# An antibody Fv against a Novosphingobium head-tail adaptor

The starting design is an antibody Fv modelled against strands and loops of a head-tail adaptor from an unclassified Novosphingobium. All structures and binding effects here are computed, and confirming them would take experiments.

Target: MIAGRLTMRAAIERNEATGSDAWNAPAAPVFVSIGEPVACFIWSEKAADLVDGGKNAETETYRALFALAAPIQPRDVITTVKNRAGVEVLPGRIEIMGPIQRKHTHLECNLRRIS

Starting design: VH: EVQLVESGGGLVQPKGSLKLSCAASGFTFSNFSMNWVRQAPGKGLEWVARIRSRVLNYATYYADSVKDRFTISRDDSQSMLYLQMNNLKTEDTAMYYCVREPLTSPSYTDEEKTRYWGQGTLVTVSA VL: DIQMTQSTSSLSASLGDRVTISCRASQDIYALLNWYQQKPDGTVKVLIYYANQLASGVPSRFSGSGSGTDYSLTISNLEQEDIATYFCQQTEGDPFTFGGGTKLEIK

Predicted complex (target, then binder):
């Protein structure tokens, strides 16, 4: 059962500065919480492409499972991830990368650390 | 100072209608999801309806007991939350509270991370 | 829906006592649990959020604990102003549901 595997809770923000300002620079982002934490399971995949003599050896990518009903979108930012005991387990800001794949029982996507 | 002030309660007959309002001040209303919660006399608290913030496109949710009879709405330009109640029943008699959901990221202030309640407005449905 | 149960509906205690109010969820709620105080006049304020975080302006004699499905609110050094009904609420899943309440009376 997928619900039993979604053992983490993520606080998520969304950028409200949707883009009509394309002139000199992107409009400054305005991130706003989307509410209560969202059920997820996040893990690190450290399979790096070692094409350039280890240039990618320390590349850390994350993948996540989310509940099918999770209101996530690409470019949303995860600001806090807590485990079952309420302890923070992934520091920093982490971006949800598109595309978000809809599977039979869950959503699945890549994540990227941005700070 | 966060303030939530409900109004529009009163005495109404069964099958009647009533519209509740909640005037919000002291915070950026559009950033917050909002709820109506009720308490029948001598009973516990019951969630009634939820309307999400602007970033979640104002999605609405209802308790089964009020679905298709009640409509939650908001006017962000006036910082107002509403509950349109139709086809009222005696079991809808309750104190109705306006409740602000918190924001959850670490960068928000303690005030923004606090769930606030209004004082309530009483609705009595009796023949 | 997630059911929240407060098995004790009413509780009597003496001033200065330590009381504990219990709340059980029908499934894991991941510490997404609030405690509320409702005074006799009907006003409601939050005491605890995230199961154990004291809300701003709340006296330190209030504390929360628990994880998984079992949570509790503890009031130490009970005072006259603590006469109220105490509700838990889960915010893990829609709809956000409440416990039935525990009315606290002073002997």
């Amino acid at each position: 059962m997928i619900a039993g595997r979604l053992t983490m809770r993520a606080a998520i923000e969304r950028n409200e500065a949707t883009g009509s300002d394309a002139w000199n620079a992107p409009a400054a982002p305005v991130f706003v919480s989307i509410g209560e934490p969202v059920a997820c399971f996040i893990w690190s995949e450290k399979a790096a492409d070692l094409v350039d003599g280890g240039k990618n050896a320390e590349t850390e990518t994350y993948r996540a499972l989310f509940a099918l009903a999770a209101p996530i979108q690409p470019r949303d930012v995860i600001t806090t991830v807590k485990n079952r005991a309420g302890v923070e387990v992934l520091p920093g800001r982490i971006e949800i990368m598109g595309p978000i794949q809809r599977k039979h029982t869950h959503l699945e996507c890549n994540l990227r650390r941005i700070s | 100072e966060v303030q939530l002030v409900e109004s529009g309660g009163g005495l109404v007959q069964p099958k009647g209608s009533l519209k509740l309002s909640c005037a919000a001040s002291g915070f950026t209303f559009s950033n917050f999801s909002m709820n109506w919660v009720r308490q029948a006399p001598g009973k516990g608290l019951e969630w009634v309806a939820r309307i999400r913030s602007r970033v979640l496109n104002y999605a609405t949710y209802y308790a089964d007991s009020v679905k298709d009879r009640f409509t939650i709405s908001r006017d962000d330009s006036q910082s107002m939350l509403y509950l349109q109640m139709n086809n009222l029943k005696t079991e809808d008699t309750a104190m109705y509270y306006c409740v602000r959901e918190p924001l959850t990221s670490p960068s928000y202030t303690d005030e923004e991370k606090t769930r606030y309640w209004g004082q309530g407005t009483l609705v009595t449905v009796s023949a | 829906d997630i059911q929240m149960t407060q098995s004790t509906s009413s509780l009597s205690a003496s001033l200065g006592d330590r009381v504990t109010i219990s709340c059980r969820a029908s499934q894991d709620i991941y510490a997404l649990l609030n405690w509320y105080q409702q005074k006799p006049d009907g006003t409601v304020k939050v005491l605890i959020y995230y199961a154990n975080q004291l809300a701003s302006g709340v006296p330190s004699r209030f504390s929360g604990s628990g994880s998984g499905t079992d949570y509790s609110l503890t009031i130490s050094n009970l005072e006259q102003e603590d006469i109220a009904t105490y509700f838990c609420q889960q915010t893990e899943g829609d709809p956000f549901t409440f416990g039935g309440g525990t009315k606290l009376e002073i002997k």

H: and L: mark the binder's heavy and light chains, each numbered sequentially; unprefixed residues are the target's. CDR-H2 lies against Arg14, Glu16 and Ile34, CDR-H3 follows Ser33 to Glu36 and reaches Glu13, and CDR-L1 covers Arg9 and Arg84. Each step mutates the baseline, the best design so far.

## Step 1

Q: What does changing L:tyrosine 30 to phenylalanine do?

A: Predicted binding is improved, and L:Phe30 joins the baseline. Both rings rest against Thr7, Arg9 and Arg84, suggesting that this CDR-L1 position has no need of the hydroxyl. The unchanged contacts leave the gain unexplained.

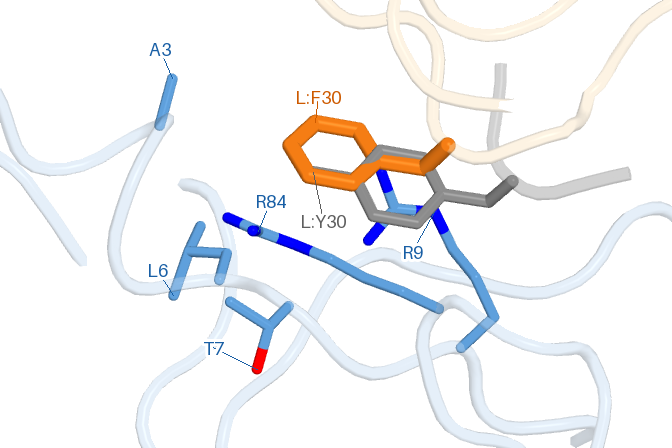
L:tyrosine 30 (gray) to phenylalanine (orange), with target residues including Thr7, Arg9 and Arg84 in blue. Here and below, any dashes link polar atoms that lie close in one sampled model; the text goes by what most predictions agree on, which may be fewer bonds.

## Step 2

Q: How does H:valine 55 to tyrosine fare?

A: It scores far below the baseline. In CDR-H2, H:Val55 nestles against Arg14, Glu16 and Ile34, and its backbone hydrogen-bonds to Arg14. The variant has no reliable pose; the large ring may not fit here.

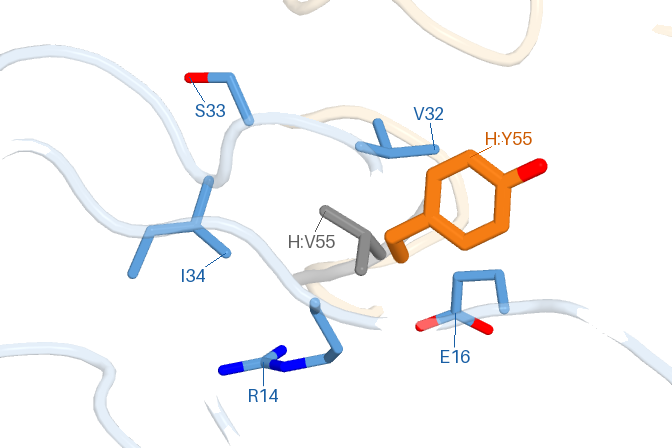
H:valine 55 to tyrosine, with Arg14, Glu16 and Ile34.

## Step 3

Q: What follows from H:leucine 103 to lysine?

A: The mutation is predicted to be very damaging. H:Leu103 in CDR-H3 leans on Ser33, whereas the lysine variant cannot be placed with confidence. Putting a charge where a nonpolar side chain packs is a plausible cost.

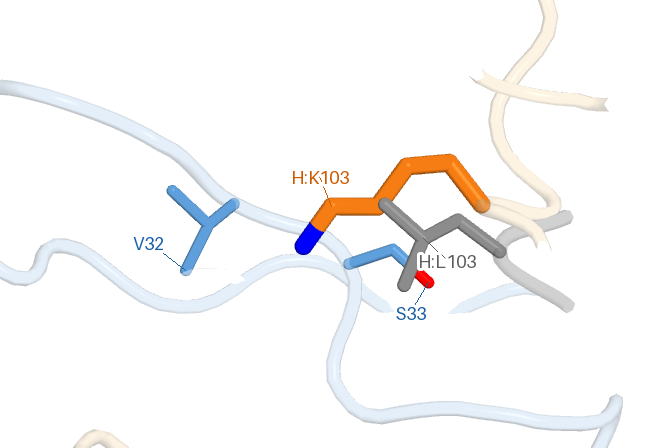
H:leucine 103 to lysine, beside Val32 and Ser33.

## Step 4

Q: What is the effect of H:arginine 115 to lysine?

A: Predicted binding is sharply reduced. H:Arg115 in CDR-H3 forms a salt bridge with Glu36. Lysine keeps the charge but leaves the pose uncertain, so arginine's reach or its broad guanidinium group may matter.

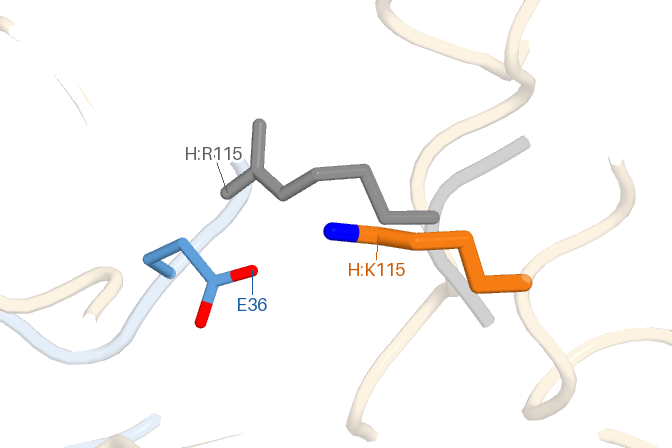
H:arginine 115 to lysine, shown with Glu36.

## Step 5

Q: How does L:leucine 32 to tyrosine compare with the baseline?

A: It is expected to hurt badly. L:Leu32 in CDR-L1 fits against Arg9 and Pro37, and no dependable arrangement emerges with tyrosine. A longer, rigid side chain could crowd those neighbours.

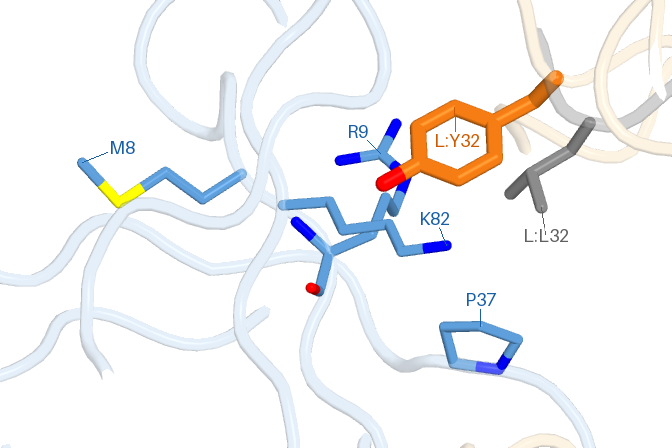
L:leucine 32 to tyrosine, overlaid on the earlier design's pose near Arg9 and Pro37.

## Step 6

Q: What happens with H:valine 55 to histidine?

A: The variant scores far below the baseline. Valine's fit against Arg14, Glu16 and Ile34 gives way to an uncertain pose. Together with tyrosine, this suggests a site that prefers a compact aliphatic group to a ring.

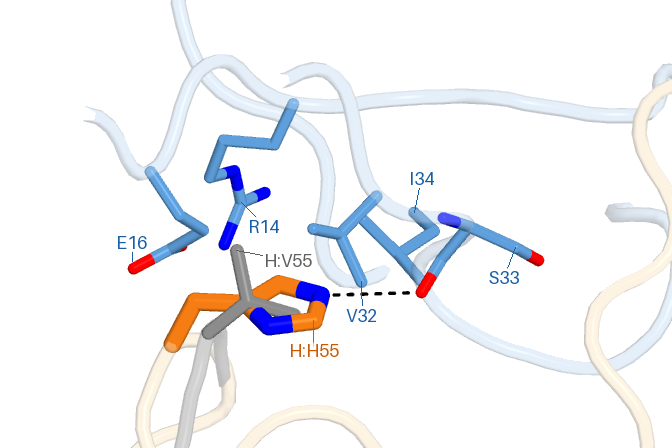
H:valine 55 to histidine, near Arg14, Glu16 and Ile34.

## Step 7

Q: What does H:serine 107 to histidine do?

A: It is predicted to be advantageous and is carried forward. The CDR-H3 serine only grazes Glu13, while histidine hydrogen-bonds to it, probably because the longer side chain brings a donor within reach of the carboxylate. Nearby, H:Thr104 also settles against Gly35.

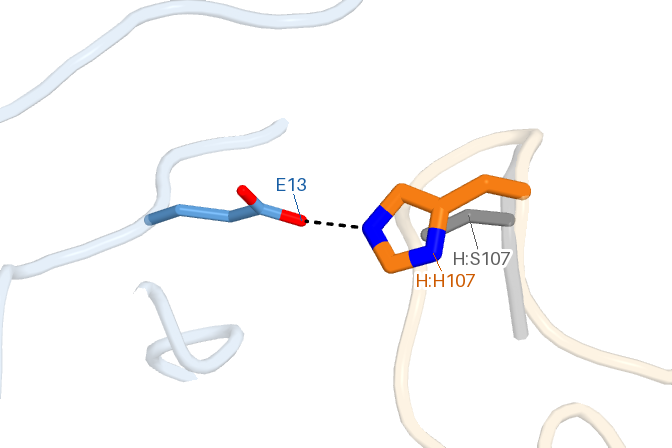
H:serine 107 to histidine, beside Glu13.

## Step 8

Q: How does H:leucine 56 to asparagine turn out?

A: Predicted binding is essentially unchanged, and the baseline keeps leucine. Both side chains touch Ile34 from CDR-H2. Asparagine adds a hydrogen bond to that residue's backbone, but H:Thr104 loses its packing against Gly35, and the effects may cancel.

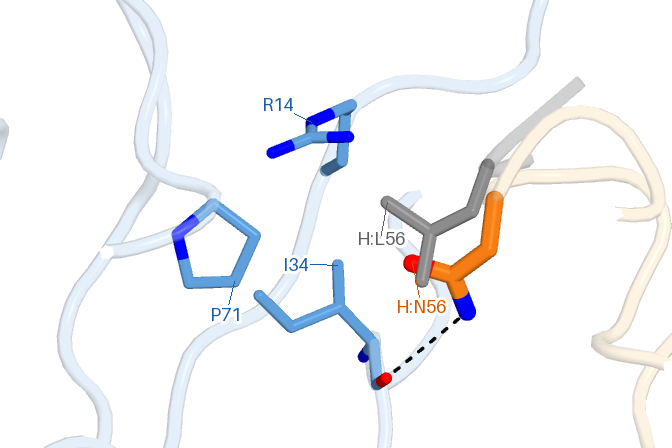
H:leucine 56 to asparagine, with Arg14, Ile34 and Pro71.

## Step 9

Q: What comes of H:arginine 115 to glutamine?

A: It is expected to hurt severely. Neutral glutamine cannot reproduce the salt bridge to Glu36, and the complex has no trustworthy pose. Since lysine also fares poorly, charge alone seems insufficient to explain the preference for arginine.

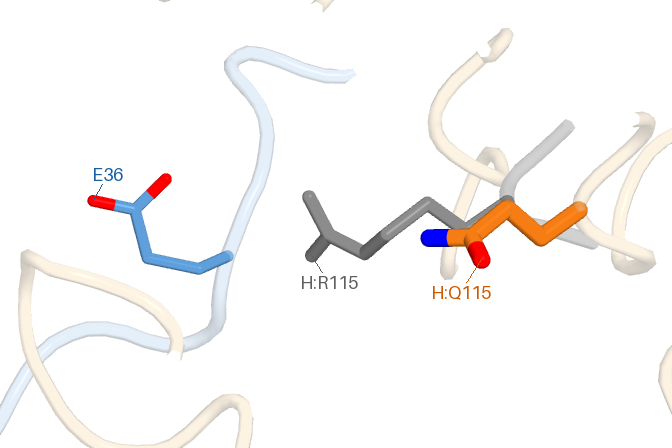
H:arginine 115 to glutamine, shown with Glu36.

## Step 10

Q: What is the effect of H:threonine 104 to tyrosine?

A: Predicted binding is improved, making this the new baseline. The CDR-H3 residue keeps its backbone hydrogen bond to Ser33 and loses the one to Gly35's backbone, but its packing spreads from Gly35 across Glu36 and Pro37. The broad ring may more than repay the lost bond.

Meanwhile, H:Arg50 replaces H:Arg115 as the salt-bridge partner of Glu36, and the like-charged L:Asp94 comes near that glutamate. These shifts may also affect the result.

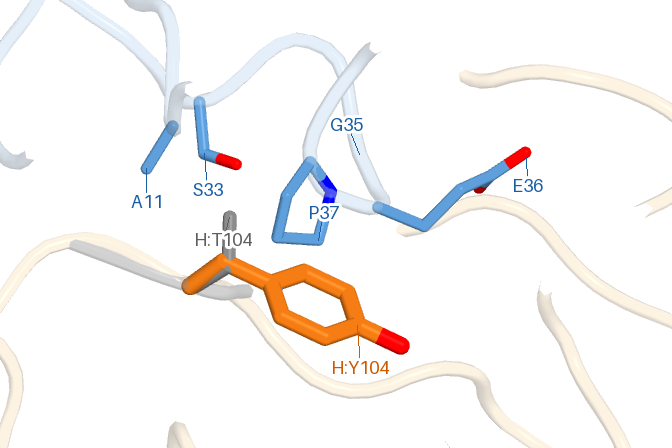
H:threonine 104 to tyrosine, with Ser33, Gly35, Glu36 and Pro37.

## Step 11

Q: How does H:leucine 103 to glutamine fare?

A: It scores below the baseline. Glutamine retains leucine's contact with Ser33 and adds a hydrogen bond to its backbone, while H:Tyr108 gains bonds to Glu13 and the Phe31 backbone. However, H:Val55 trades packing against Arg14 and Ile34 for Val32 and loses a backbone bond to Glu16. That disturbance may outweigh the new bonds.

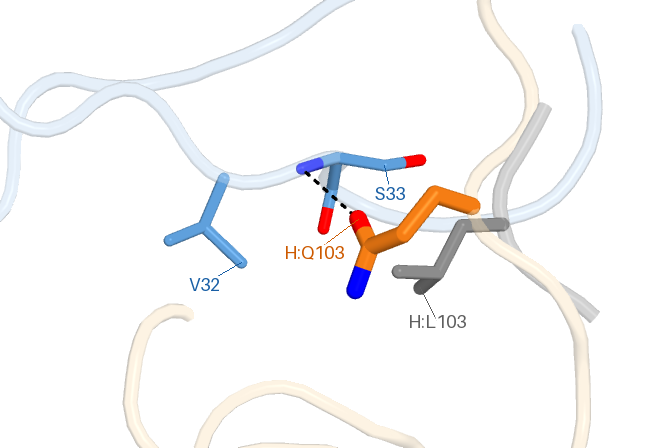
H:leucine 103 to glutamine, beside Val32 and Ser33.

## Step 12

Q: What happens with H:tyrosine 108 to asparagine?

A: Predicted binding is greatly reduced. H:Tyr108 in CDR-H3 lies against Ser33 and hydrogen-bonds to its backbone; asparagine, apparently too short, scarcely reaches it. The backbone bonds from H:Val55 to Glu16 and H:Tyr104 to Ser33 also vanish. Glu36 switches back from H:Arg50 to H:Arg115, and added light-chain contacts with Glu36 and Pro37 do not compensate.

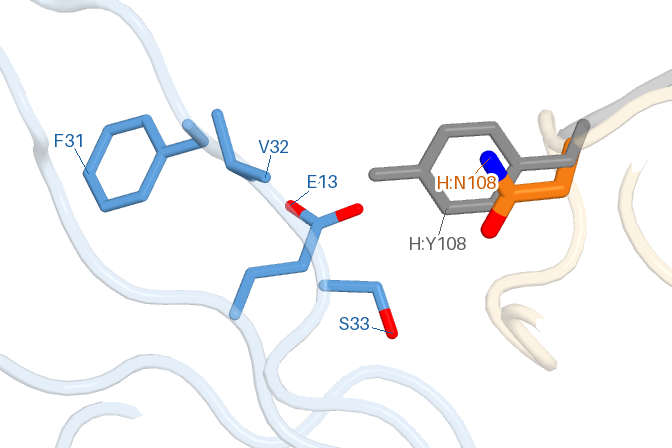
H:tyrosine 108 to asparagine, with Glu13, Phe31 and Ser33.

## Step 13

Q: What follows from H:leucine 56 to tyrosine?

A: The mutation is predicted to be highly damaging. Leucine rests on Ile34, but how the tyrosine variant sits is unresolved. Because asparagine is tolerated, bulk is a likelier problem than polarity.

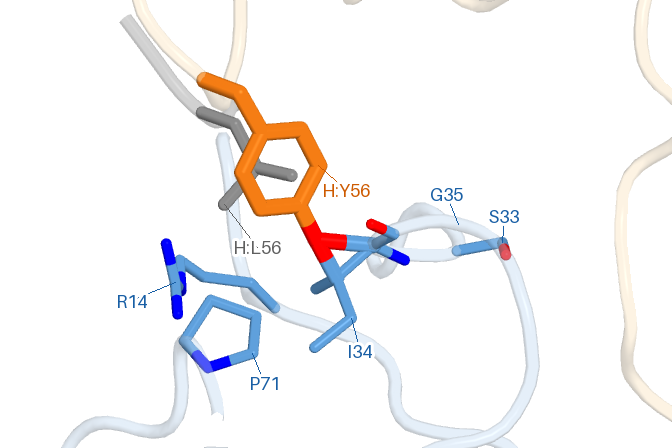
H:leucine 56 to tyrosine, near Arg14, Ile34 and Pro71.

## Step 14

Q: What does H:tyrosine 108 to glutamate do?

A: It scores far below the baseline. Tyrosine's contacts with Ser33 disappear, and a negative charge lands near Glu13. H:Tyr104 stops packing against Gly35, H:Ser105 loses its hydrogen bond to Thr79, and Glu36 exchanges H:Arg50 for H:Arg115. Repulsion probably contributes, though the asparagine result suggests that losing tyrosine is costly in itself.

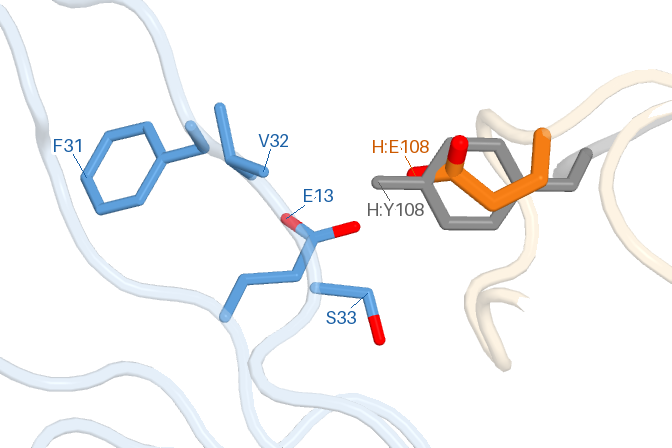
H:tyrosine 108 to glutamate, with Glu13, Phe31 and Ser33.

## The final design and what the target wants

The best design combines L:Phe30, H:His107 and H:Tyr104. It scores far above the start, with moderate confidence in its predicted interface.

Final design: VH: EVQLVESGGGLVQPKGSLKLSCAASGFTFSNFSMNWVRQAPGKGLEWVARIRSRVLNYATYYADSVKDRFTISRDDSQSMLYLQMNNLKTEDTAMYYCVREPLYSPHYTDEEKTRYWGQGTLVTVSA VL: DIQMTQSTSSLSASLGDRVTISCRASQDIFALLNWYQQKPDGTVKVLIYYANQLASGVPSRFSGSGSGTDYSLTISNLEQEDIATYFCQQTEGDPFTFGGGTKLEIK

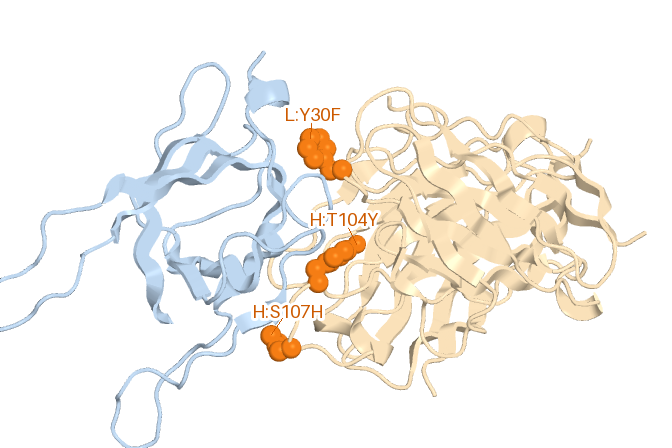
The final complex, with the target pale blue, the binder pale orange and side chains that differ from the start as orange spheres.

The predictions favor a CDR-H3 that covers Ser33 to Pro37, with tyrosines at H:104 and H:108, nonpolar leucine at H:103, and a donor such as histidine at H:107 reaching Glu13. Around Ile34 they prefer modest size: valine at H:55 and leucine or asparagine at H:56. Near Arg9 they favor phenylalanine at L:30 and leucine at L:32. Arginine is preferred at H:115, although its replacements are tested only before H:Arg50 takes over the bridge to Glu36.

They disfavor aromatic rings at H:55, H:56 and L:32, lysine or glutamine at H:103, and short or acidic side chains at H:108. In these models, an added hydrogen bond looks most useful when the surrounding packing survives.